A leucine with a glutamate as its immediate neighbour marks this site on N-acylglucosamine-6-phosphate 2-epimerase from Actinomycetes, a surface of helices and loops that mixes greasy and acidic side chains. The structures and binding effects described here, however believable, were computed rather than measured.

Target sequence: MTTPSLERLRGGLVVSCQARQGEPLDAPDHIVALARSAVLGGAVGVRIDGSENISAVRRATDVPIIGIKKVADRERPRITPTEADVIEVLDAGADIVAVDASMQYRTDVAALHRIVRRIRAHGTATVMADISTRSEAERAWEAGVDVVGTTLYGHTPQTSATVGPGLELVAELVPLGMRVIVEGRVTEPAEVEAAFTLGAWSVVVGGAITSPIDLTRRFAAVTPRRSGDHEPAEAGRGTSGGPG

Starting binder sequence: MKLSPKYHLTKDGRPTIDENLSKEEAKEAFVSFLKDYRKYSPKGFKYFNRDSYKDMTRLYIKIAKK

Co-folded model of the target and the binder:
């Protein structure tokens, strides 16, 4: 079977409760409010960025926390890039740590093996690998991660031409025996339902639930004041905060 | 443009799945559509837009839940 924390996510919704640096919701109290609201709405877990936010959310809720540390980079944030970052996330109280396992930012597979070993030595924590392709997922699975997430689908050079969530990817990976969480560019309940129908372990929804800025932009874009003032809307473009 | 034979187009040219397919056949049809969608949607082909993506997603779910 799997880890207890990963079993608690099975068949349920995870909500990624994040705010970009400097936005009005970028404070631990506000992240806690988003997480508590998500749980009241039926989320079985939350995804949280940063040790301060993770600790605050840990104190406020009993659901599993998928913890990350976003580190700014040129093209997109790196997700929990170092062993020190992994330990920081775990020490803050995350039950599951997600790490970037893309070829873009994790070129050395031996580093991924060391991270998995370090997490196992820390305790009973679950290891999630954020990936964008089948080959990235296979590499992470062979390194001993407990679950792969489609988080980076659409956000890497190999997948930049795609639109929408990685439904094709989950359909490809589940028959190989992998546990797959669908995350990234999920904007409609039907996409959540399709992910589970394809065999996803869980689904993570972020900005479509927890970003009032992104939601306001979506509604405002079709108003007379704004529809004549900017470029035509693009279907399937990523959220303004990138993957995570 | 060469589409997978696992799904088909309506008279109006929109992608669709035969509702009589088994759950597994519908999954194959839907996945085949997603592969074509990924390939042709960025090029702006008429039949590979957000509306057809949403319709195919809902149709797959309908068949798979019978």
């Amino acid at each position: 079977m799997t880890t207890p924390s990963l079993e608690r996510l099975r068949g349920g919704l995870v909500v990624s409760c994040q705010a970009r640096q400097g936005e009005p919701l970028d404070a631990p109290d506000h992240i806690v409010a988003l997480a508590r609201s998500a749980v009241l709405g039926g989320a079985v877990g939350v995804r949280i960025d940063g040790s301060e936010n993770i600790s605050a959310v840990r104190r406020a809720t009993d659901v599993p926390i998928i913890g990350i540390k976003k580190v700014a980079d040129r093209e997109r944030p790196r997700i929990t890039p170092t062993e020190a970052d992994v330990i920081e996330v775990l020490d803050a109280g995350a039950d599951i740590v997600a790490v970037d396992a893309s070829m873009q930012y994790r070129t050395d597979v031996a580093a991924l093996h060391r991270i998995v070993r370090r997490i196992r030595a820390h305790g009973t924590a679950t290891v999630m690998a954020d990936i964008s392709t089948r080959s990235e997922a296979e590499r992470a699975w062979e390194a001993g991660v407990d679950v792969v997430g489609t988080t980076l689908y659409g956000h890497t050079p190999q997948t930049s031409a795609t639109v929408g969530p990685g439904l094709e990817l989950v359909a490809e990976l589940v028959p190989l025996g992998m546990r797959v969480i669908v995350e990234g560019r999920v904007t409609e309940p039907a996409e959540v339902e399709a992910a589970f129908t394809l065999g996803a372990w869980s689904v993570v929804v972020g900005g479509a639930i927890t970003s009032p800025i992104d939601l306001t932009r979506r509604f405002a874009a079709v108003t007379p004041r704004r529809s004549g003032d900017h470029e035509p809307a693009e279907a399937g473009r990523g959220t303004s905060g990138g993957p995570g | 443009m060469k589409l997978s034979p696992k799904y088909h187009l309506t008279k109006d040219g929109r992608p669709t799945i035969d509702e009589n397919l088994s759950k597994e056949e519908a999954k194959e049809a839907f996945v085949s559509f997603l592969k074509d969608y990924r390939k042709y949607s960025p090029k702006g082909f008429k039949y590979f837009n957000r509306d057809s993506y949403k319709d195919m997603t809902r149709l797959y779910i309908k068949i798979a839940k019978k």

The 66-residue minibinder met the target with two helices. The first ran from target L198 past L167 and E168 to the loop around V163, and the second lay along the stretch from E188 to L198. Every substitution below was in the binder, and residues numbered above 66 belong to the target.

Round 1, V31->Y + Y37->V + R50->I + Y53->W, was predicted to be very harmful. Originally, V31 touched target A171, Y37 rested on V163, R50 grazed T187 and Y53 hydrogen-bonded to E191. The variant could not be placed reliably, and no single substitution could be blamed.

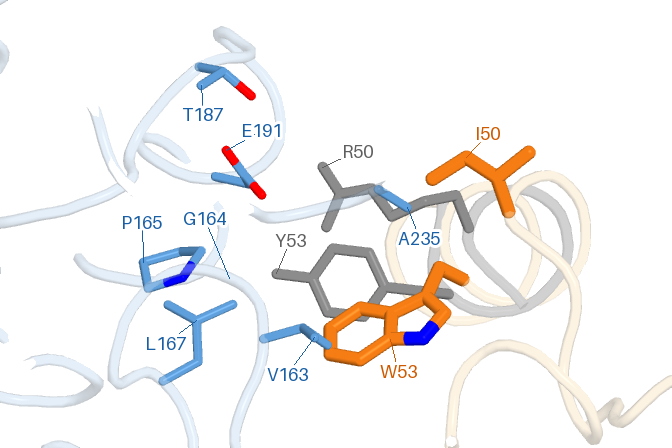
Y53->W and R50->I laid onto the earlier pose near V163, T187 and E191, with old side chains gray, new ones orange and target residues blue. Throughout, dashed lines are the polar contacts of just the one model drawn; the description keeps to bonds found in a majority of the models.

In round 2, L34->E + Y37->K + K54->R + I61->M was expected to hurt badly. L34 had packed against target L167 and E168, Y37 against V163 and I61 against A190, E193 and A194, while K54 paired with E188. No credible pose emerged. A glutamate beside E168 may have been repelled, but it was not tested alone.

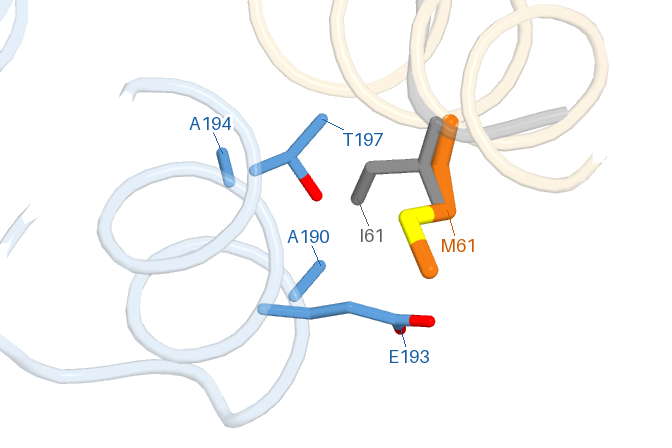
I61->M laid onto the earlier pose beside target A190, E193 and A194.

Round 3 made T57->L, which was predicted to be very helpful. In the second helix, threonine had touched only target A190, whereas leucine also reached E191. The longer, nonpolar side chain probably filled the space between the helices better. Elsewhere, binder S41 gained a hydrogen bond to the A161 backbone, R50 gained one to T187, and Y53 settled against V163. This became the best design so far.

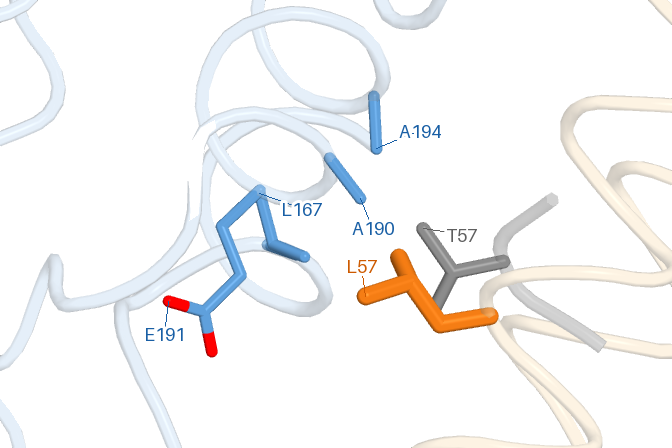
T57->L among target L167, A190, E191 and A194.

Y60->W, in round 4, was predicted to be harmless but no improvement. Tryptophan kept the tyrosine's contacts with target T197 and L198 and added A194, while binder I61 lost A190. The larger ring seemed to fit without net gain, and tyrosine stayed.

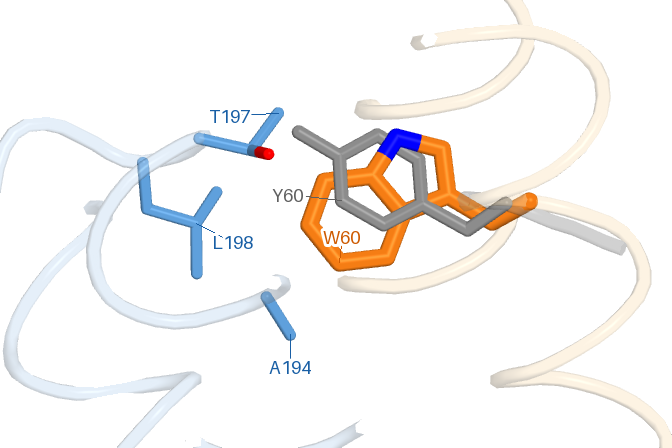
Y60->W beside target A194, T197 and L198.

Round 5 tried L34->R, expected to hurt greatly. Arginine gave up the leucine's packing on target L167, formed a salt bridge with E168 and hydrogen-bonded to the backbone of V163 and P165. The binder also shifted pose, suggesting that these polar bonds could not replace a snug hydrophobic fit.

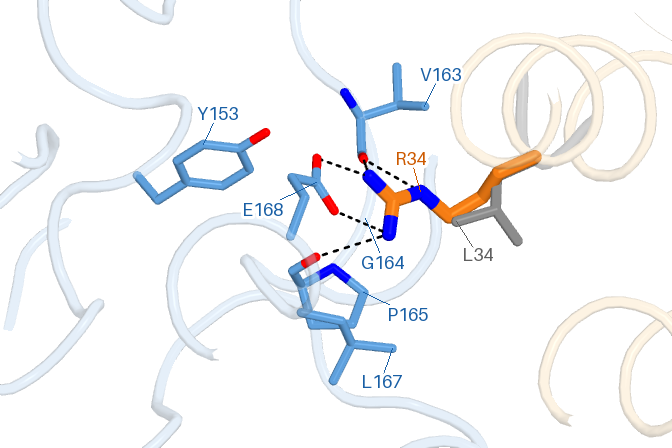
L34->R near target V163, P165, L167 and E168, with the old binder laid onto the new pose.

For round 6, R38->H + R50->K + L57->I + A64->V was predicted to be very harmful. Histidine traded the arginine's salt bridge with target E168 for hydrogen bonds to Y153, E168 and the V163 backbone. K50 lost the arginine's links to T187 and E191, I57 touched L167 instead of E191, and V64 leaned on T197. The losses along the second helix may have outweighed the new bonds.

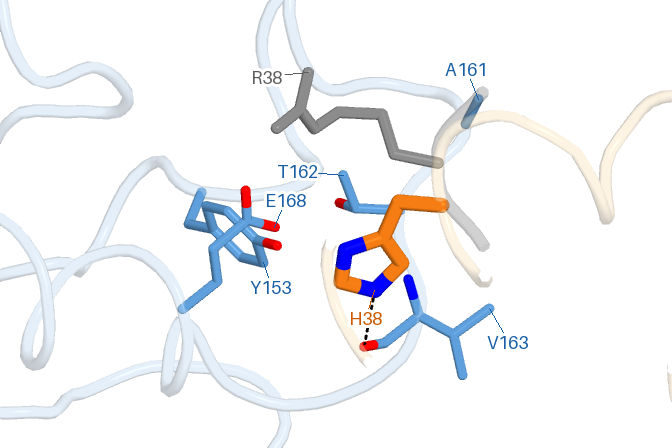
R38->H beside target Y153, T162, V163 and E168.

A large harmful effect was predicted for F30->Q in round 7. The phenylalanine, in the first helix, had covered target L167, while glutamine found no lasting partner. Binder K35, S41 and P42 lost contacts too, so the ring may have helped seat the whole helix.

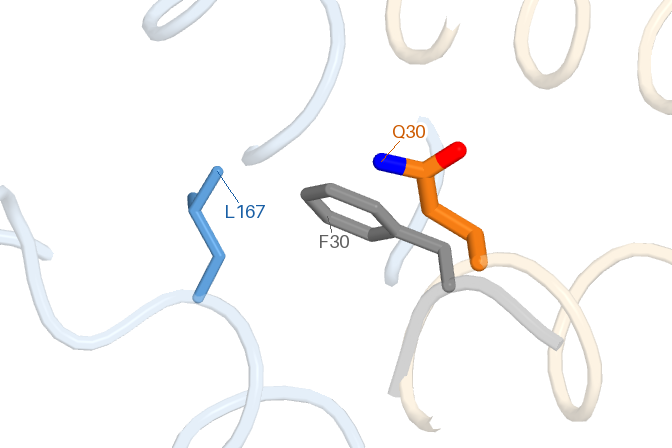
F30->Q next to target L167.

Round 8, R38->F, was expected to hurt. The ring packed against target T162, V163 and E168 but could not keep the salt bridge, and binder S41 and P42 left A161. A purely nonpolar side chain seemed a poor match for this polar spot.

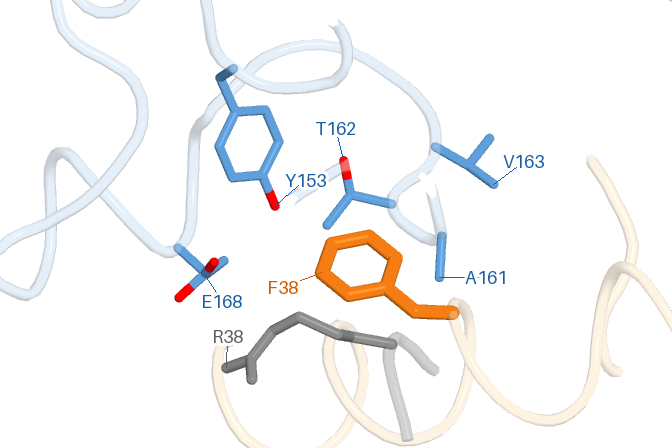
R38->F beside target T162, V163 and E168.

In round 9 came Y37->F + R50->Y + I61->N + A64->H, predicted to be very harmful. F37 still rested on target V163, and H64 met T197. However, Y50 only brushed the surface where arginine had bonded to T187 and E191, and N61 exchanged packing on A190 and A194 for a hydrogen bond to the A190 backbone. Either loss could have mattered.

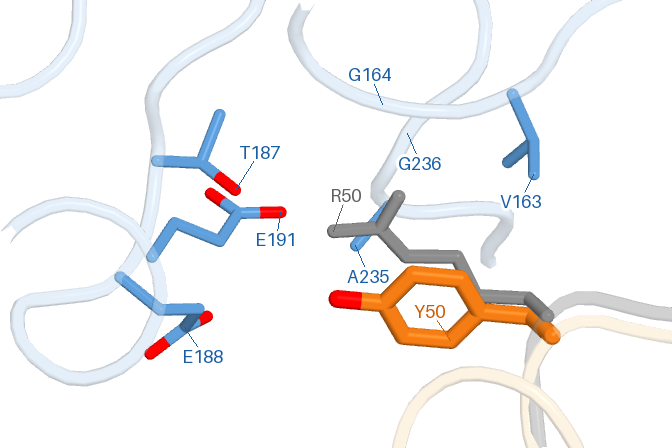
R50->Y near target V163, T187, E188 and E191.

Round 10 combined Y37->F + Y53->M + Y60->T + I61->M and was expected to hurt severely. No dependable pose was found. The replaced residues had covered target V163, E191 and much of the helix from A190 to L198, and methionine could not reproduce the Y53 hydrogen bond. Their separate effects remained unknown.

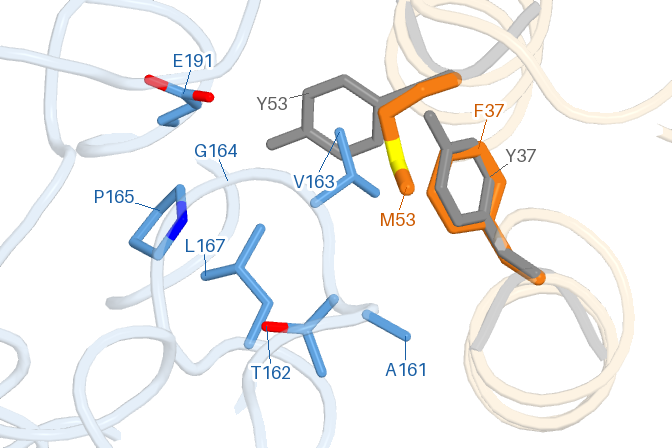
Y53->M and Y37->F laid onto the earlier pose near target V163 and E191.

L34->K, in round 11, was predicted to be very harmful. Like arginine, lysine paired with target E168 and bonded to the V163 and P165 backbone, leaving L167 as the pose changed. Both results suggested that this position needed hydrophobic packing more than a complementary charge.

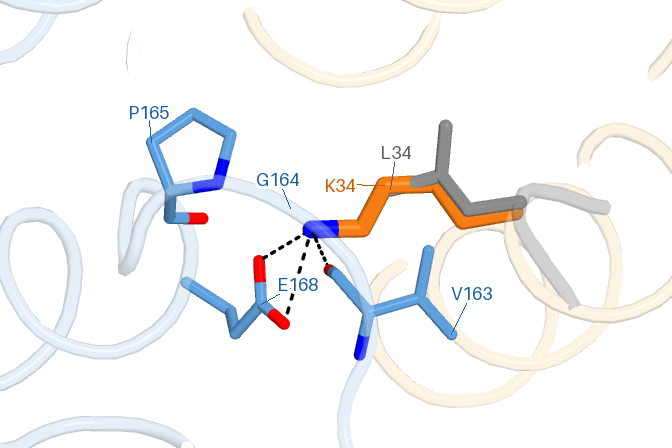
L34->K near target V163, P165 and E168, with the old binder laid onto the new pose.

Round 12's P42->A was predicted to be harmless, with no gain either. Proline had rested on target A161, which alanine scarcely reached, so this contact at the edge of the site probably contributed little. Proline was retained.

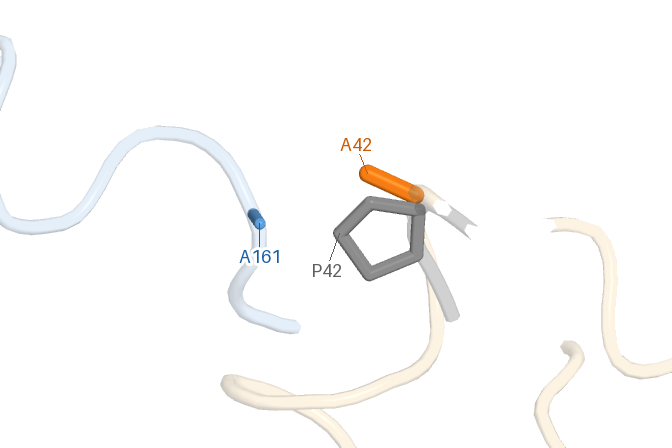
P42->A next to target A161.

In round 13, Y53->L was expected to hurt greatly. Tyrosine had packed against target V163 and E191 and hydrogen-bonded to the latter. With leucine the binder had no reliable placement, perhaps because it lacked both the ring's reach and its hydroxyl.

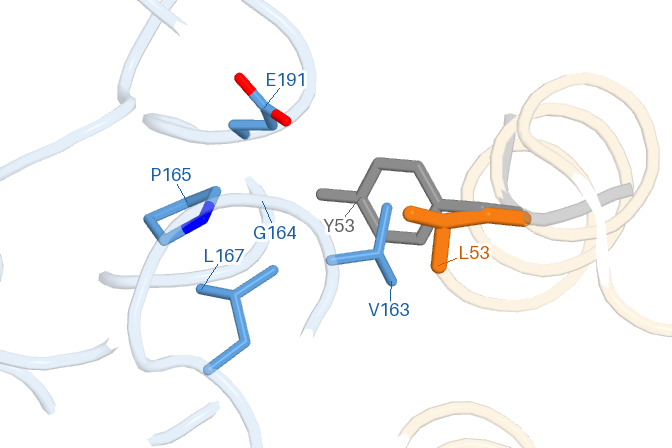
Y53->L laid onto the earlier pose near target V163, L167 and E191.

The prediction for round 14, L57->K, was that it would be very harmful. Leucine had nestled against target A190 and E191, and lysine yielded no trustworthy pose. Despite the nearby glutamates, burying a charge here was probably costly.

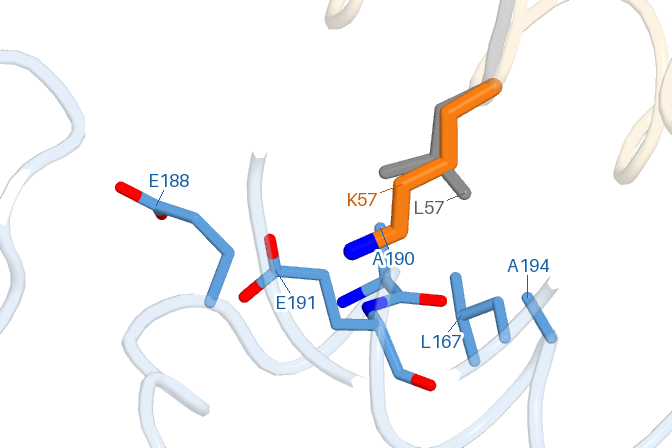
L57->K laid onto the earlier pose among target L167, A190 and E191.

Round 15, H8->K + T16->S + R50->K + L57->I, was expected to hurt. Positions 8 and 16, in the binder's strands, made no regular target contact before or after. K50 lost the bonds to T187 and E191 and sat near the like charge of target R218, while I57 kept only A190. Round 6 shared these last two substitutions, casting suspicion on the pair without separating them.

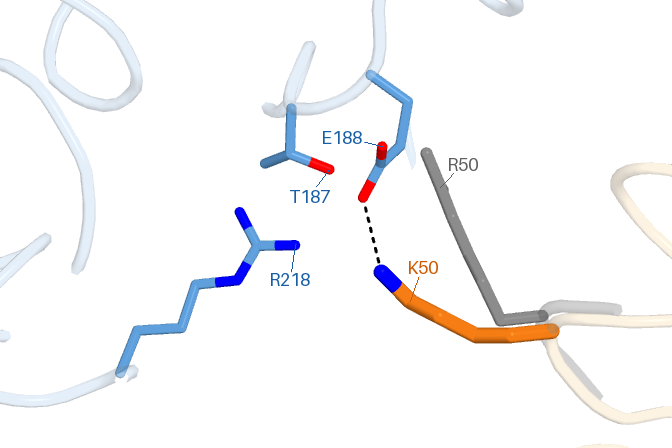
R50->K near target T187, E188 and R218, with the old binder laid onto the new pose.

Round 16 brought N20->D + R38->N + K54->L + L59->Q, predicted to be helpful. N38 gave up the salt bridge with target E168, kept T162 and hydrogen-bonded to Y153 and the V163 backbone. L54 packed against E188 in place of the lysine's salt bridge, and binder R50 now paired with that glutamate. Positions 20 and 59 stayed clear of the target. The short amide may have suited the loop, but histidine had made similar bonds in round 6, and no substitution was isolated. All four were carried into the new best design so far.

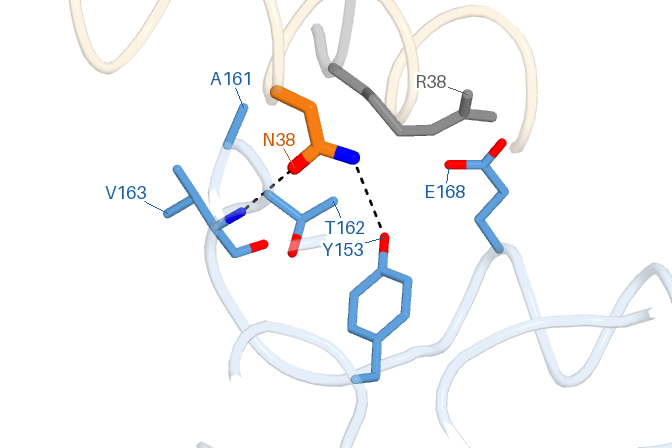
R38->N beside target Y153, T162, V163 and E168.

In round 17, K27->D + R50->L + L54->I + K65->G was expected to hurt. D27 hardly reached target L198, where lysine had packed, and I54 stayed on E188. L50 lost the bonds to T187 and E188, and G65 lost the salt bridge with E193. Stripping positive charge from a binder facing an acidic surface was a plausible cause.

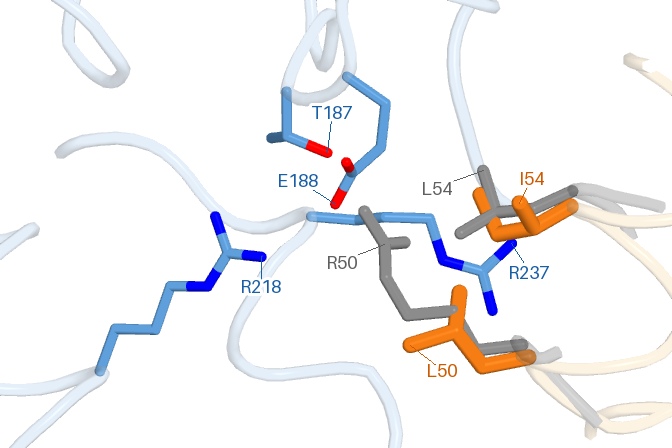
R50->L and L54->I near target T187, E188 and R218.

The best design overall came from round 16 and carried N20->D + R38->N + K54->L + T57->L + L59->Q. It was predicted to bind far better than the start, with a confidently modelled interface.

Final binder sequence: MKLSPKYHLTKDGRPTIDEDLSKEEAKEAFVSFLKDYNKYSPKGFKYFNRDSYLDMLRQYIKIAKK

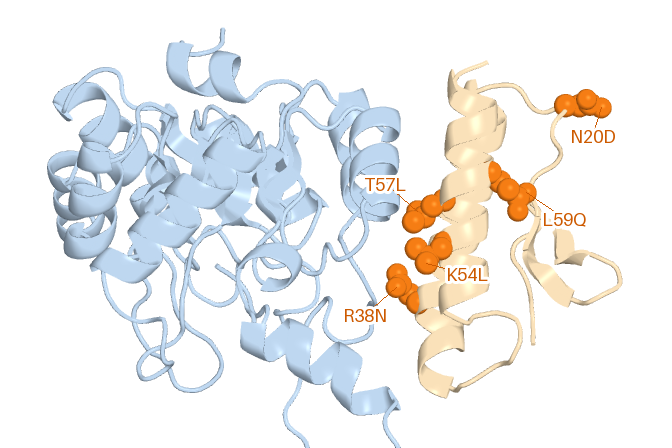
The whole final complex, with the target pale blue, the binder pale orange and side chains that differ from the start as orange spheres.

The predictions favored a hydrophobic center with polar bonds around it. Single substitutions gave the clearest support: leucine at binder position 57 against target A190 and E191, leucine at 34 against L167, phenylalanine at 30 near L167 and L198, and tyrosine at 53 bonded to E191. Combined substitutions more tentatively favored asparagine at 38 for Y153 and the V163 backbone, arginine at 50 for T187 and the nearby glutamates, leucine at 54, isoleucine at 61 and lysine at 65 for E193. Position 60 accepted either tyrosine or tryptophan, and 42 tolerated alanine. The models disfavored charges at 34 or 57, however inviting the neighbouring glutamates looked, along with glutamine at 30, leucine at 53 and phenylalanine at 38.